# Fitting a nanobody to a STAS domain surface

The site on this STAS domain-containing protein from Actinomycetes poses a mixed chemical problem. Its helices and loops display hydrophobic side chains beside polar and charged ones, and a binder must cover the former without stranding the latter away from water. All structures and binding effects here are computed, not measured.

Target sequence: MHVIVGTDRTRIVLSGEVDADLGPELQEATAEAEQRGLPIEVDAHHVTFMDSSGVAFLARLSIRSEHRVRLLRVPPTVRFLLEVTRIGELLDVVDDDDTAEPFEPVDSTTP

Starting nanobody: QVQLVESGGGLVQPGGSLRLSCAASGFTSSGIILRAMGWFRQAPGQGLEAVAAISDDGSITYYADSVKGRFTISRDNSKNTLYLQMNSLRAEDTAVYYCAALAQDYYDYDDWFMYWGQGTLVTVSS

Backbone model:
Amino acid sequence: MHVIVGTDRTRIVLSGEVDADLGPELQEATAEAEQRGLPIEVDAHHVTFMDSSGVAFLARLSIRSEHRVRLLRVPPTVRFLLEVTRIGELLDVVDDDDTAEPFEPVDSTTP
Amino acid sequence: QVQLVESGGGLVQPGGSLRLSCAASGFTSSGIILRAMGWFRQAPGQGLEAVAAISDDGSITYYADSVKGRFTISRDNSKNTLYLQMNSLRAEDTAVYYCAALAQDYYDYDDWFMYWGQGTLVTVSS
């Protein structure tokens, strides 16, 4: 997992198994996104497994954000979780993005 | 208080069939809301794979691509039991199969719980 902070948005990229082992990393990503106060995007393209820890992360992020969180490239397992938990009602699920759009990270040379 | 008890695993030849069952109890008395149940599996040396899942009312289902057309998930609400019918079994289906339940605290939307059974071994071998 990693966080990309751009000039106009923050992107959290999830990969692999999203479970309790990622708890500290998920907490850190949430804090960084909240500190920035920008619109948040979560890219789930490479998520292979998500348990209740991942569900709680998405719920917490959505409740605490001033903007609706955009969830990108959702695998079928994550889509099922969103439907049964109704957390999808708190998010903007973006279905038609063939690839996540690149953007200029703040950590490059120029803001 | 919440219990999931699996049964129905065993040894079967390729092309054979098995039916797994998972008896669930204790949800209504625990102040939690059941949202979904499912089957996961773990083969030796591999990570946990979601096999199939079904919502509490049966209206939403999921199947892994590797099992579509061969496996069927279902529930019997009168018996509070989850089933997995596994047909056309292959050697790569060999794994420990776990029943799981996803539930939410009735009062706190941030409180989600995952409950697991003990696992039942399925071996597909000639």

Numbering is sequential along each chain and follows no antibody scheme. At the start, binder A36, A53, I60 and Y62 gather around target F80, while the framework covers target F49. From CDR3, the third binding loop, W112 meets target V55 and T85, and M114 meets target D51. Each mutant is built on and compared with the baseline, the best design so far.

## CDR3 beside target D51 and S52

M114T is a predicted gain for binding. Methionine simply rests against target D51. Threonine keeps that contact and hydrogen-bonds with target S52, involving both side chains and backbones, which suggests that a short hydroxyl side chain suits this polar spot. Binder L102 and W112 also gain contact with target S52, and binder S55 with target V84. M114T enters the baseline.

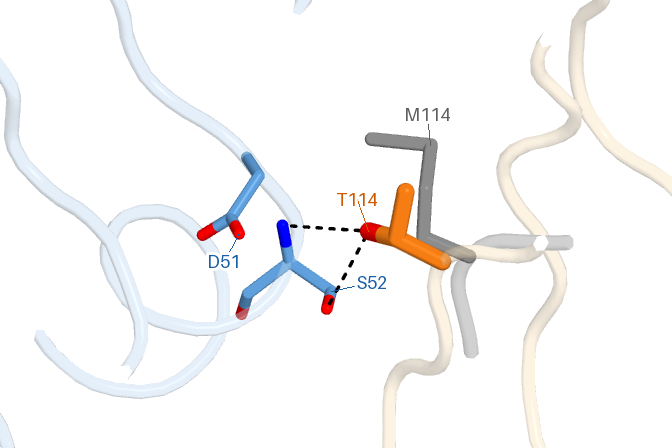
M114T beside target D51 and S52, with the old side chain gray, the new one orange and target residues blue. Throughout, dashed lines are the polar contacts of just the one model drawn; the description keeps to bonds found in a majority of the models.

## The hydrophobic surface around target F80, V84 and T85

The A53V mutant, modelled with the target, is seemingly a much weaker binder. This CDR2 alanine lies against target F80, and with valine the complex cannot be placed reliably. There is probably too little room for a branched side chain.

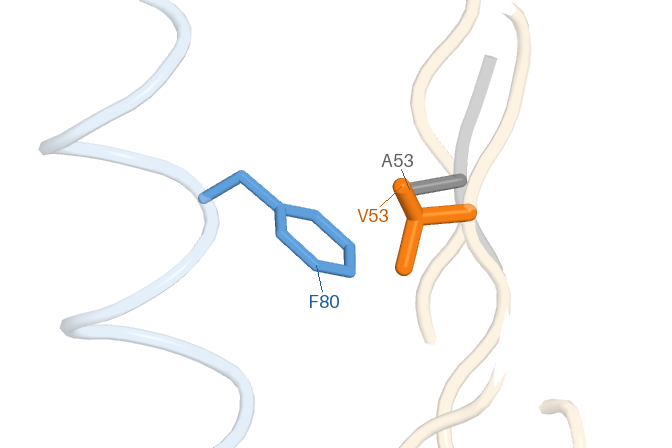
A53V beside target F80.

The predicted affinity conferred by A53V+I60L trails the baseline's by far. Valine only grazes target F80, and leucine gives up that ring while keeping target E83 and V84. Binder A36 also loses target F80, and binder S55 loses target V84. Since A53V is damaging alone, leucine's share is unclear.

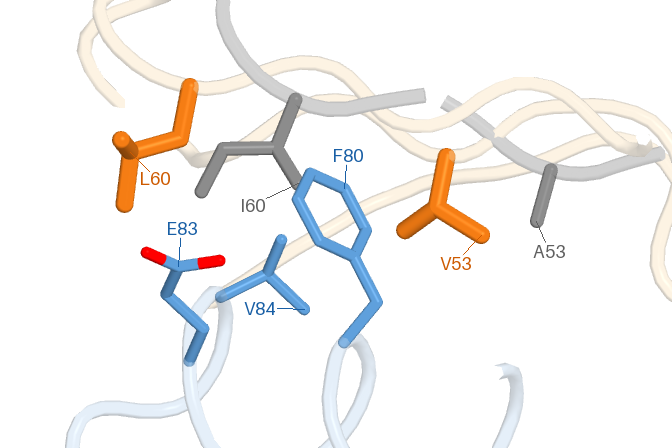
A53V+I60L with target F80, E83 and V84.

Under R35L+I54F+I60R, predicted affinity moves sharply downward. In the baseline, binder R35 and I54 only brush the target, whereas I60 lies across target F80, E83 and V84. The mutant has no dependable binding geometry. Putting a charge on this largely hydrophobic patch may be costly, but the swaps cannot be separated.

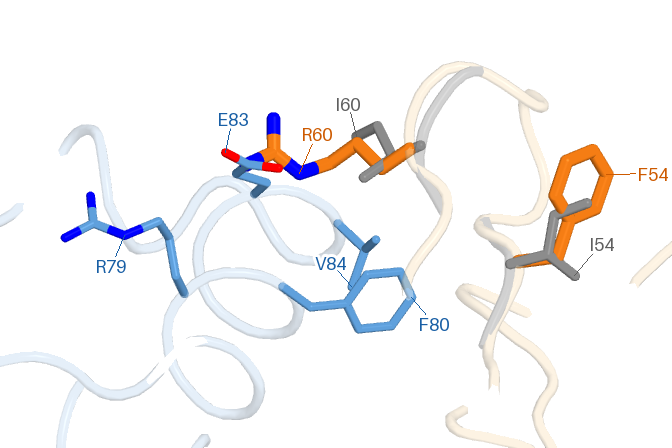
I54F and I60R laid onto the baseline's pose, with target R79, F80, E83 and V84.

S55I is a large predicted loss for binding. The binder's serine sits against target V84, and isoleucine leaves the docking uncertain. A hydrophobic partner for valine sounds attractive, but the added bulk may not fit, or the hydroxyl may help shape CDR2.

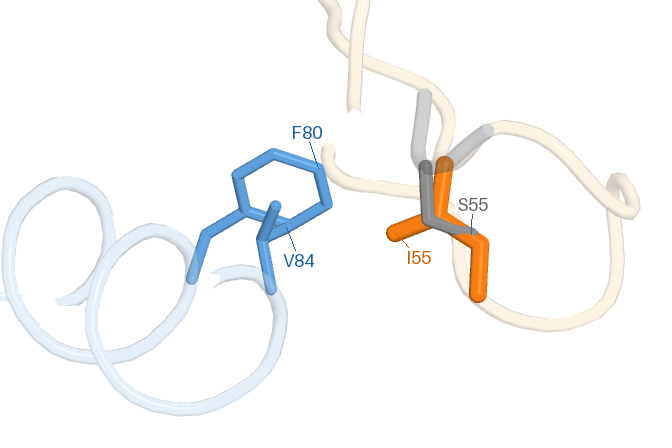
S55I near target F80 and V84.

Modelled in the complex, the W112Q mutant appears to bind far more weakly. Tryptophan spans target S52, V55, A56, T85 and I87, linking two helical stretches. Glutamine yields no trustworthy arrangement, plausibly because a slim polar chain cannot replace so broad a ring.

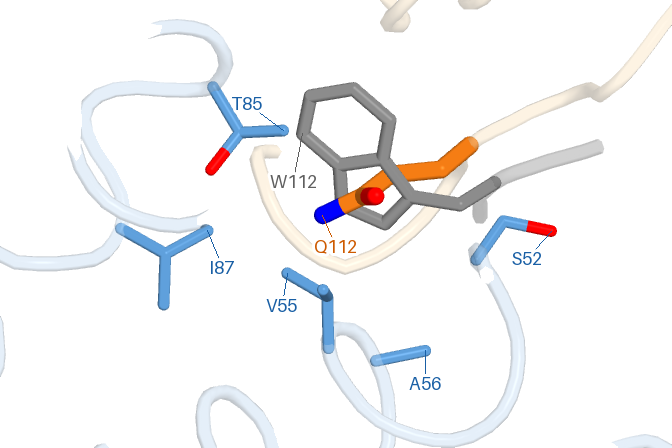
W112Q among target S52, V55, A56, T85 and I87.

With I60P+Y109W, computed affinity falls short of the baseline's. Proline retains target F80 and V84 but drops E83. The new tryptophan settles against target I63, which tyrosine hardly reaches, while binder W112 loses target I87. The added contact apparently fails to offset these losses, or proline's constraint on the backbone.

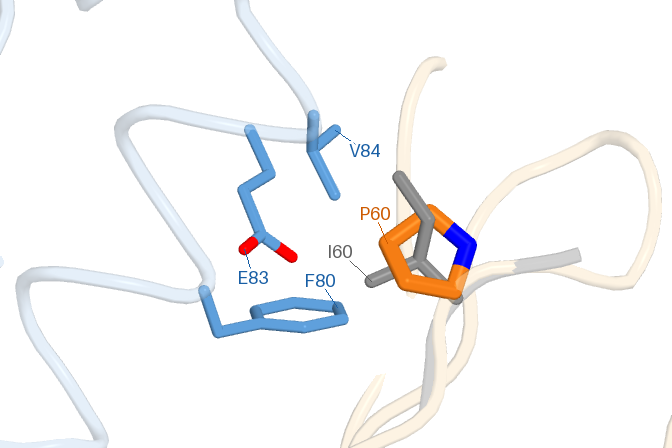
I60P with target F80, E83 and V84.

Under A53W+S55L+I60Y, expected affinity drops steeply. The original residues all lie against target F80 or V84, and enlarging them together leaves no credible model of the complex. Crowding is a likely cause, in keeping with the single swaps at binder positions 53 and 55.

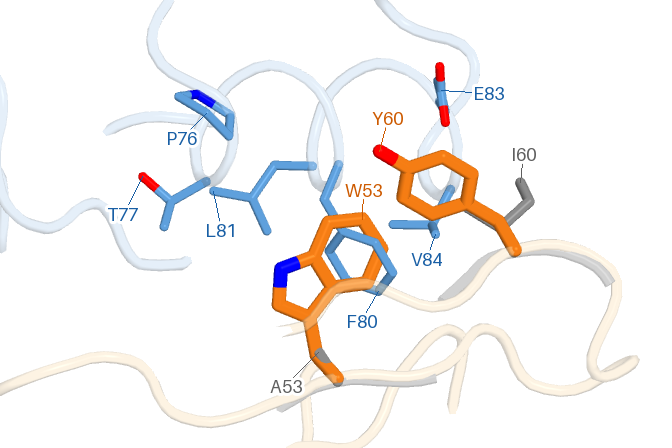
A53W and I60Y superimposed on the baseline's pose, with target P76, T77, F80, L81, E83 and V84.

A36V is a heavy loss for modelled binding. At this CDR1 position, alanine and valine both touch target F80 and V84, so the contacts do not explain the result. Perhaps alanine already fills the available space.

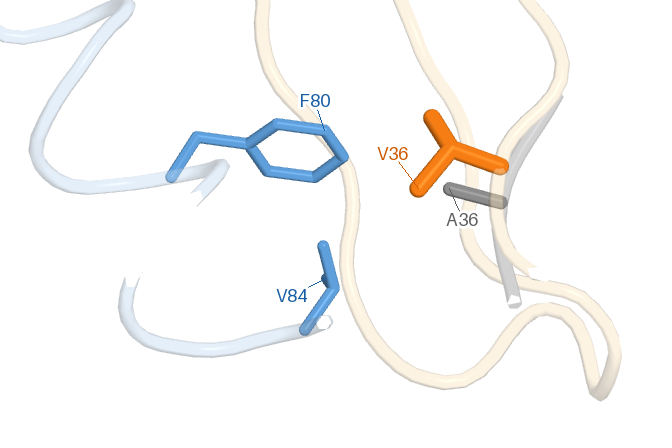
A36V beside target F80 and V84.

## CDR3 and its neighbors along the target helices

The R35T+D110E mutant is seemingly a stronger binder in the model. Threonine nestles against target V84 and T85, where arginine only skims V84. Glutamate, one methylene longer than aspartate, turns glancing contacts into packing against target R60 and I63 and forms a salt bridge with target R64. Better fit and longer reach may both contribute, though neither swap is tested alone. Both join the baseline.

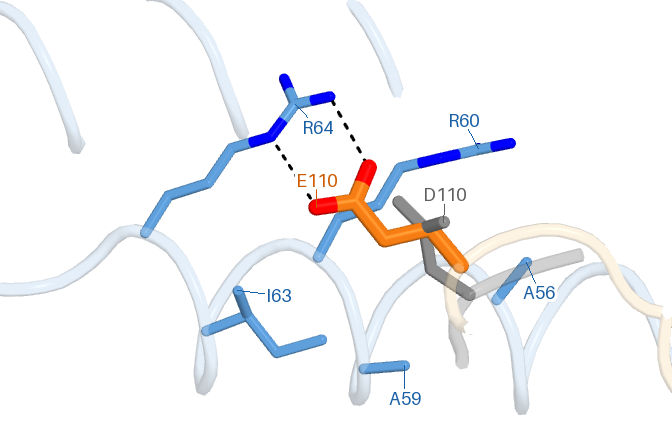
D110E with target A56, A59, R60, I63 and R64.

The predicted affinity conferred by W112Y trails that of the new baseline. Tyrosine preserves the contacts with target S52, V55, A56 and T85 but misses I87. A smaller aromatic ring seems to do part of tryptophan's job, and more of it than glutamine does.

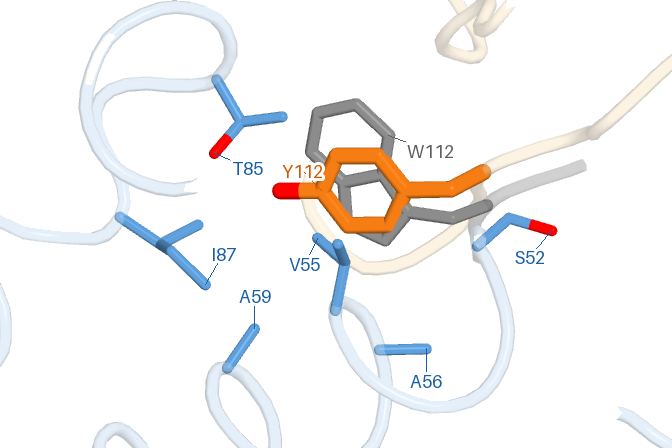
W112Y among target S52, V55, A56, A59, T85 and I87.

Under S55M+W112L, computed affinity moves far downward. The small residue against target V84 grows, the ring reaching from target V55 to I87 disappears, and the binder's placement becomes uncertain. Either swap could be responsible, given the earlier single swaps at these positions.

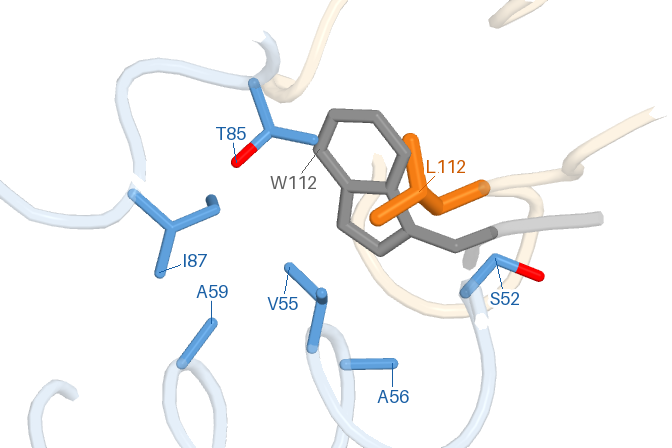
W112L among target S52, V55, A56, A59, T85 and I87.

L102V+T114D is a major predicted loss for binding. Aspartate keeps the hydrogen bonds to target S52 but brings a negative charge close to target D51, probably causing repulsion. Binder residue 102 shifts from target S52 to T85, binder T35 loses target V84 and T85, and binder A36 loses target F80. New contacts, including a salt bridge from binder D56 to target R86, apparently do not compensate.

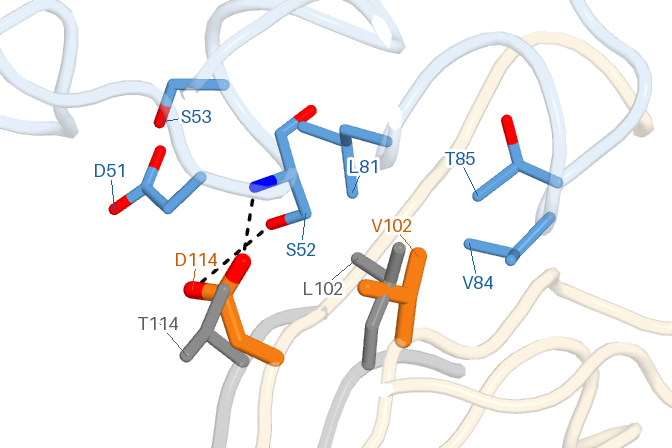
L102V+T114D with target D51, S52, S53, L81, V84 and T85.

The modelled E110G+F113L+T114S mutant looks like a weaker binder. Glycine surrenders the packing against target R60 and I63 and the salt bridge to R64. Serine keeps the hydrogen bonds to target S52 but, lacking threonine's methyl group, no longer rests on target D51. Binder residue 113 remains marginal, so the cost plausibly comes from position 110, 114 or both.

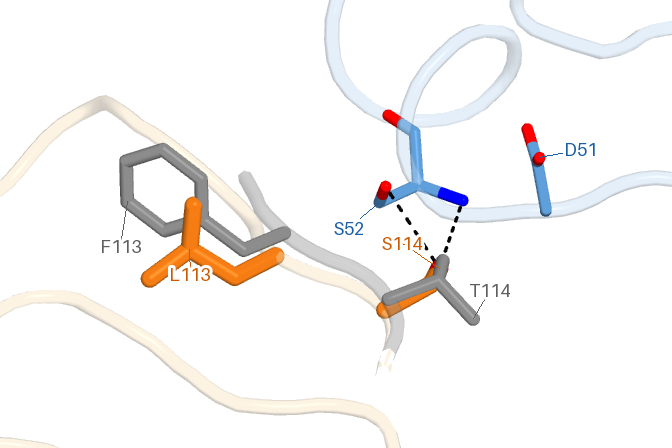
F113L and T114S near target D51 and S52.

## CDR2 and CDR3 across the site

The expected affinity of A53W+I60Y+E110Q lies far below the baseline's. Large aromatics replace two residues that touch target F80, and glutamine removes the charge that pairs with target R64. No reliable complex emerges, so crowding and a lost ion pair remain conjectures.

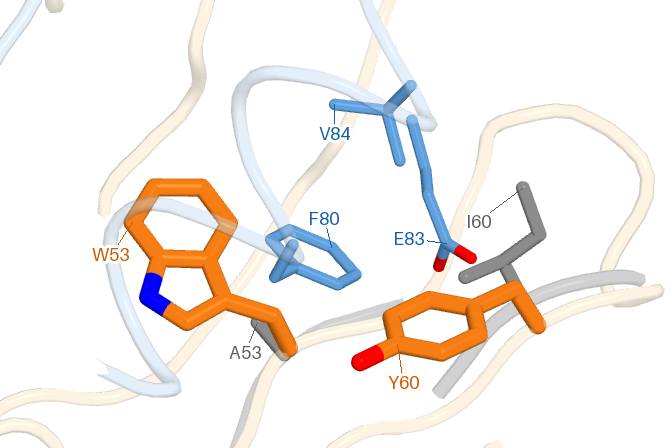
A53W and I60Y laid onto the baseline's pose, with target F80, E83 and V84.

Under I60T+T114M, predicted affinity falls sharply. Threonine keeps isoleucine's partners, target F80, E83 and V84, but offers them less hydrophobic surface. Methionine still touches target D51, yet hydrogen-bonds to target S52 only through its own backbone. Undoing M114T probably accounts for some of the decline.

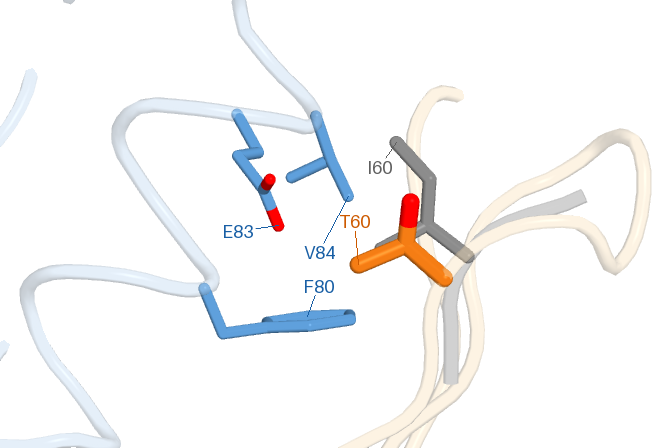
I60T with target F80, E83 and V84.

T61Y+Y106E+D111L is a predicted gain for binding. Binder residue 61 only grazes target F80 before and after, residue 106 has no lasting target contact in either form, and leucine gives up the salt bridge from binder D111 to target R60. The contacts do not explain the gain, although a change in loop shape is conceivable. All three swaps are kept.

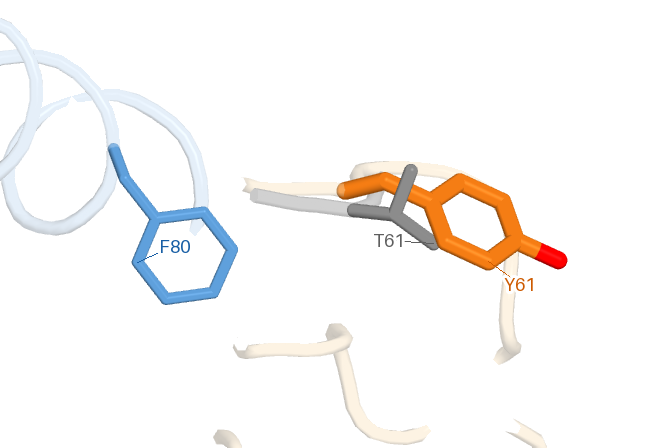
T61Y near target F80.

## What this target wants from a binder

The best design carries R35T+T61Y+Y106E+D110E+D111L+M114T. Its interface is modelled with confidence, and it is predicted to bind far better than the starting nanobody.

Final sequence: QVQLVESGGGLVQPGGSLRLSCAASGFTSSGIILTAMGWFRQAPGQGLEAVAAISDDGSIYYYADSVKGRFTISRDNSKNTLYLQMNSLRAEDTAVYYCAALAQDEYDYELWFTYWGQGTLVTVSS

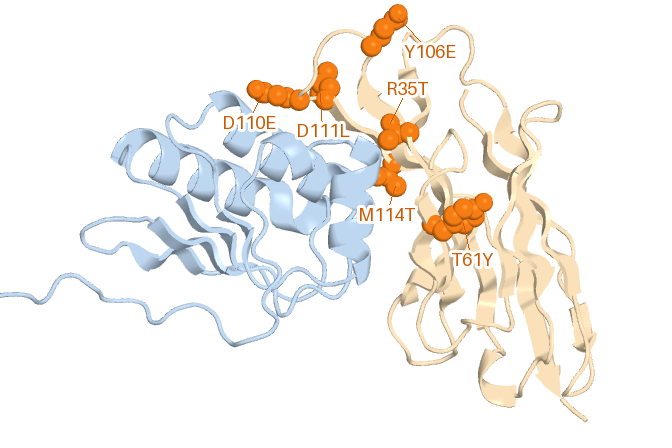
The final complex, with the target pale blue, the binder pale orange and side chains that differ from the start as orange spheres.

Around target F80 and V84, the predictions favor small residues at binder positions 36, 53 and 55, with I60 and Y62 alongside. They favor tryptophan at 112, reaching from target V55 to I87, and threonine at 114, combining packing against target D51 with hydrogen bonds to S52. Binder T35 and E110 are favored as a pair, one compact beside target V84 and T85, the other acidic and long enough to reach target R64. Framework F40, L48 and W116 give target F49 a hydrophobic cover, though they, like Y62, are never varied.

The predictions argue against enlarging the small residues, shrinking W112 or placing an acid beside target D51, although that acid is tested only alongside another swap. Every mutant that replaces binder I60 also fares worse, again always with other swaps present, so isoleucine remains the best-supported choice there.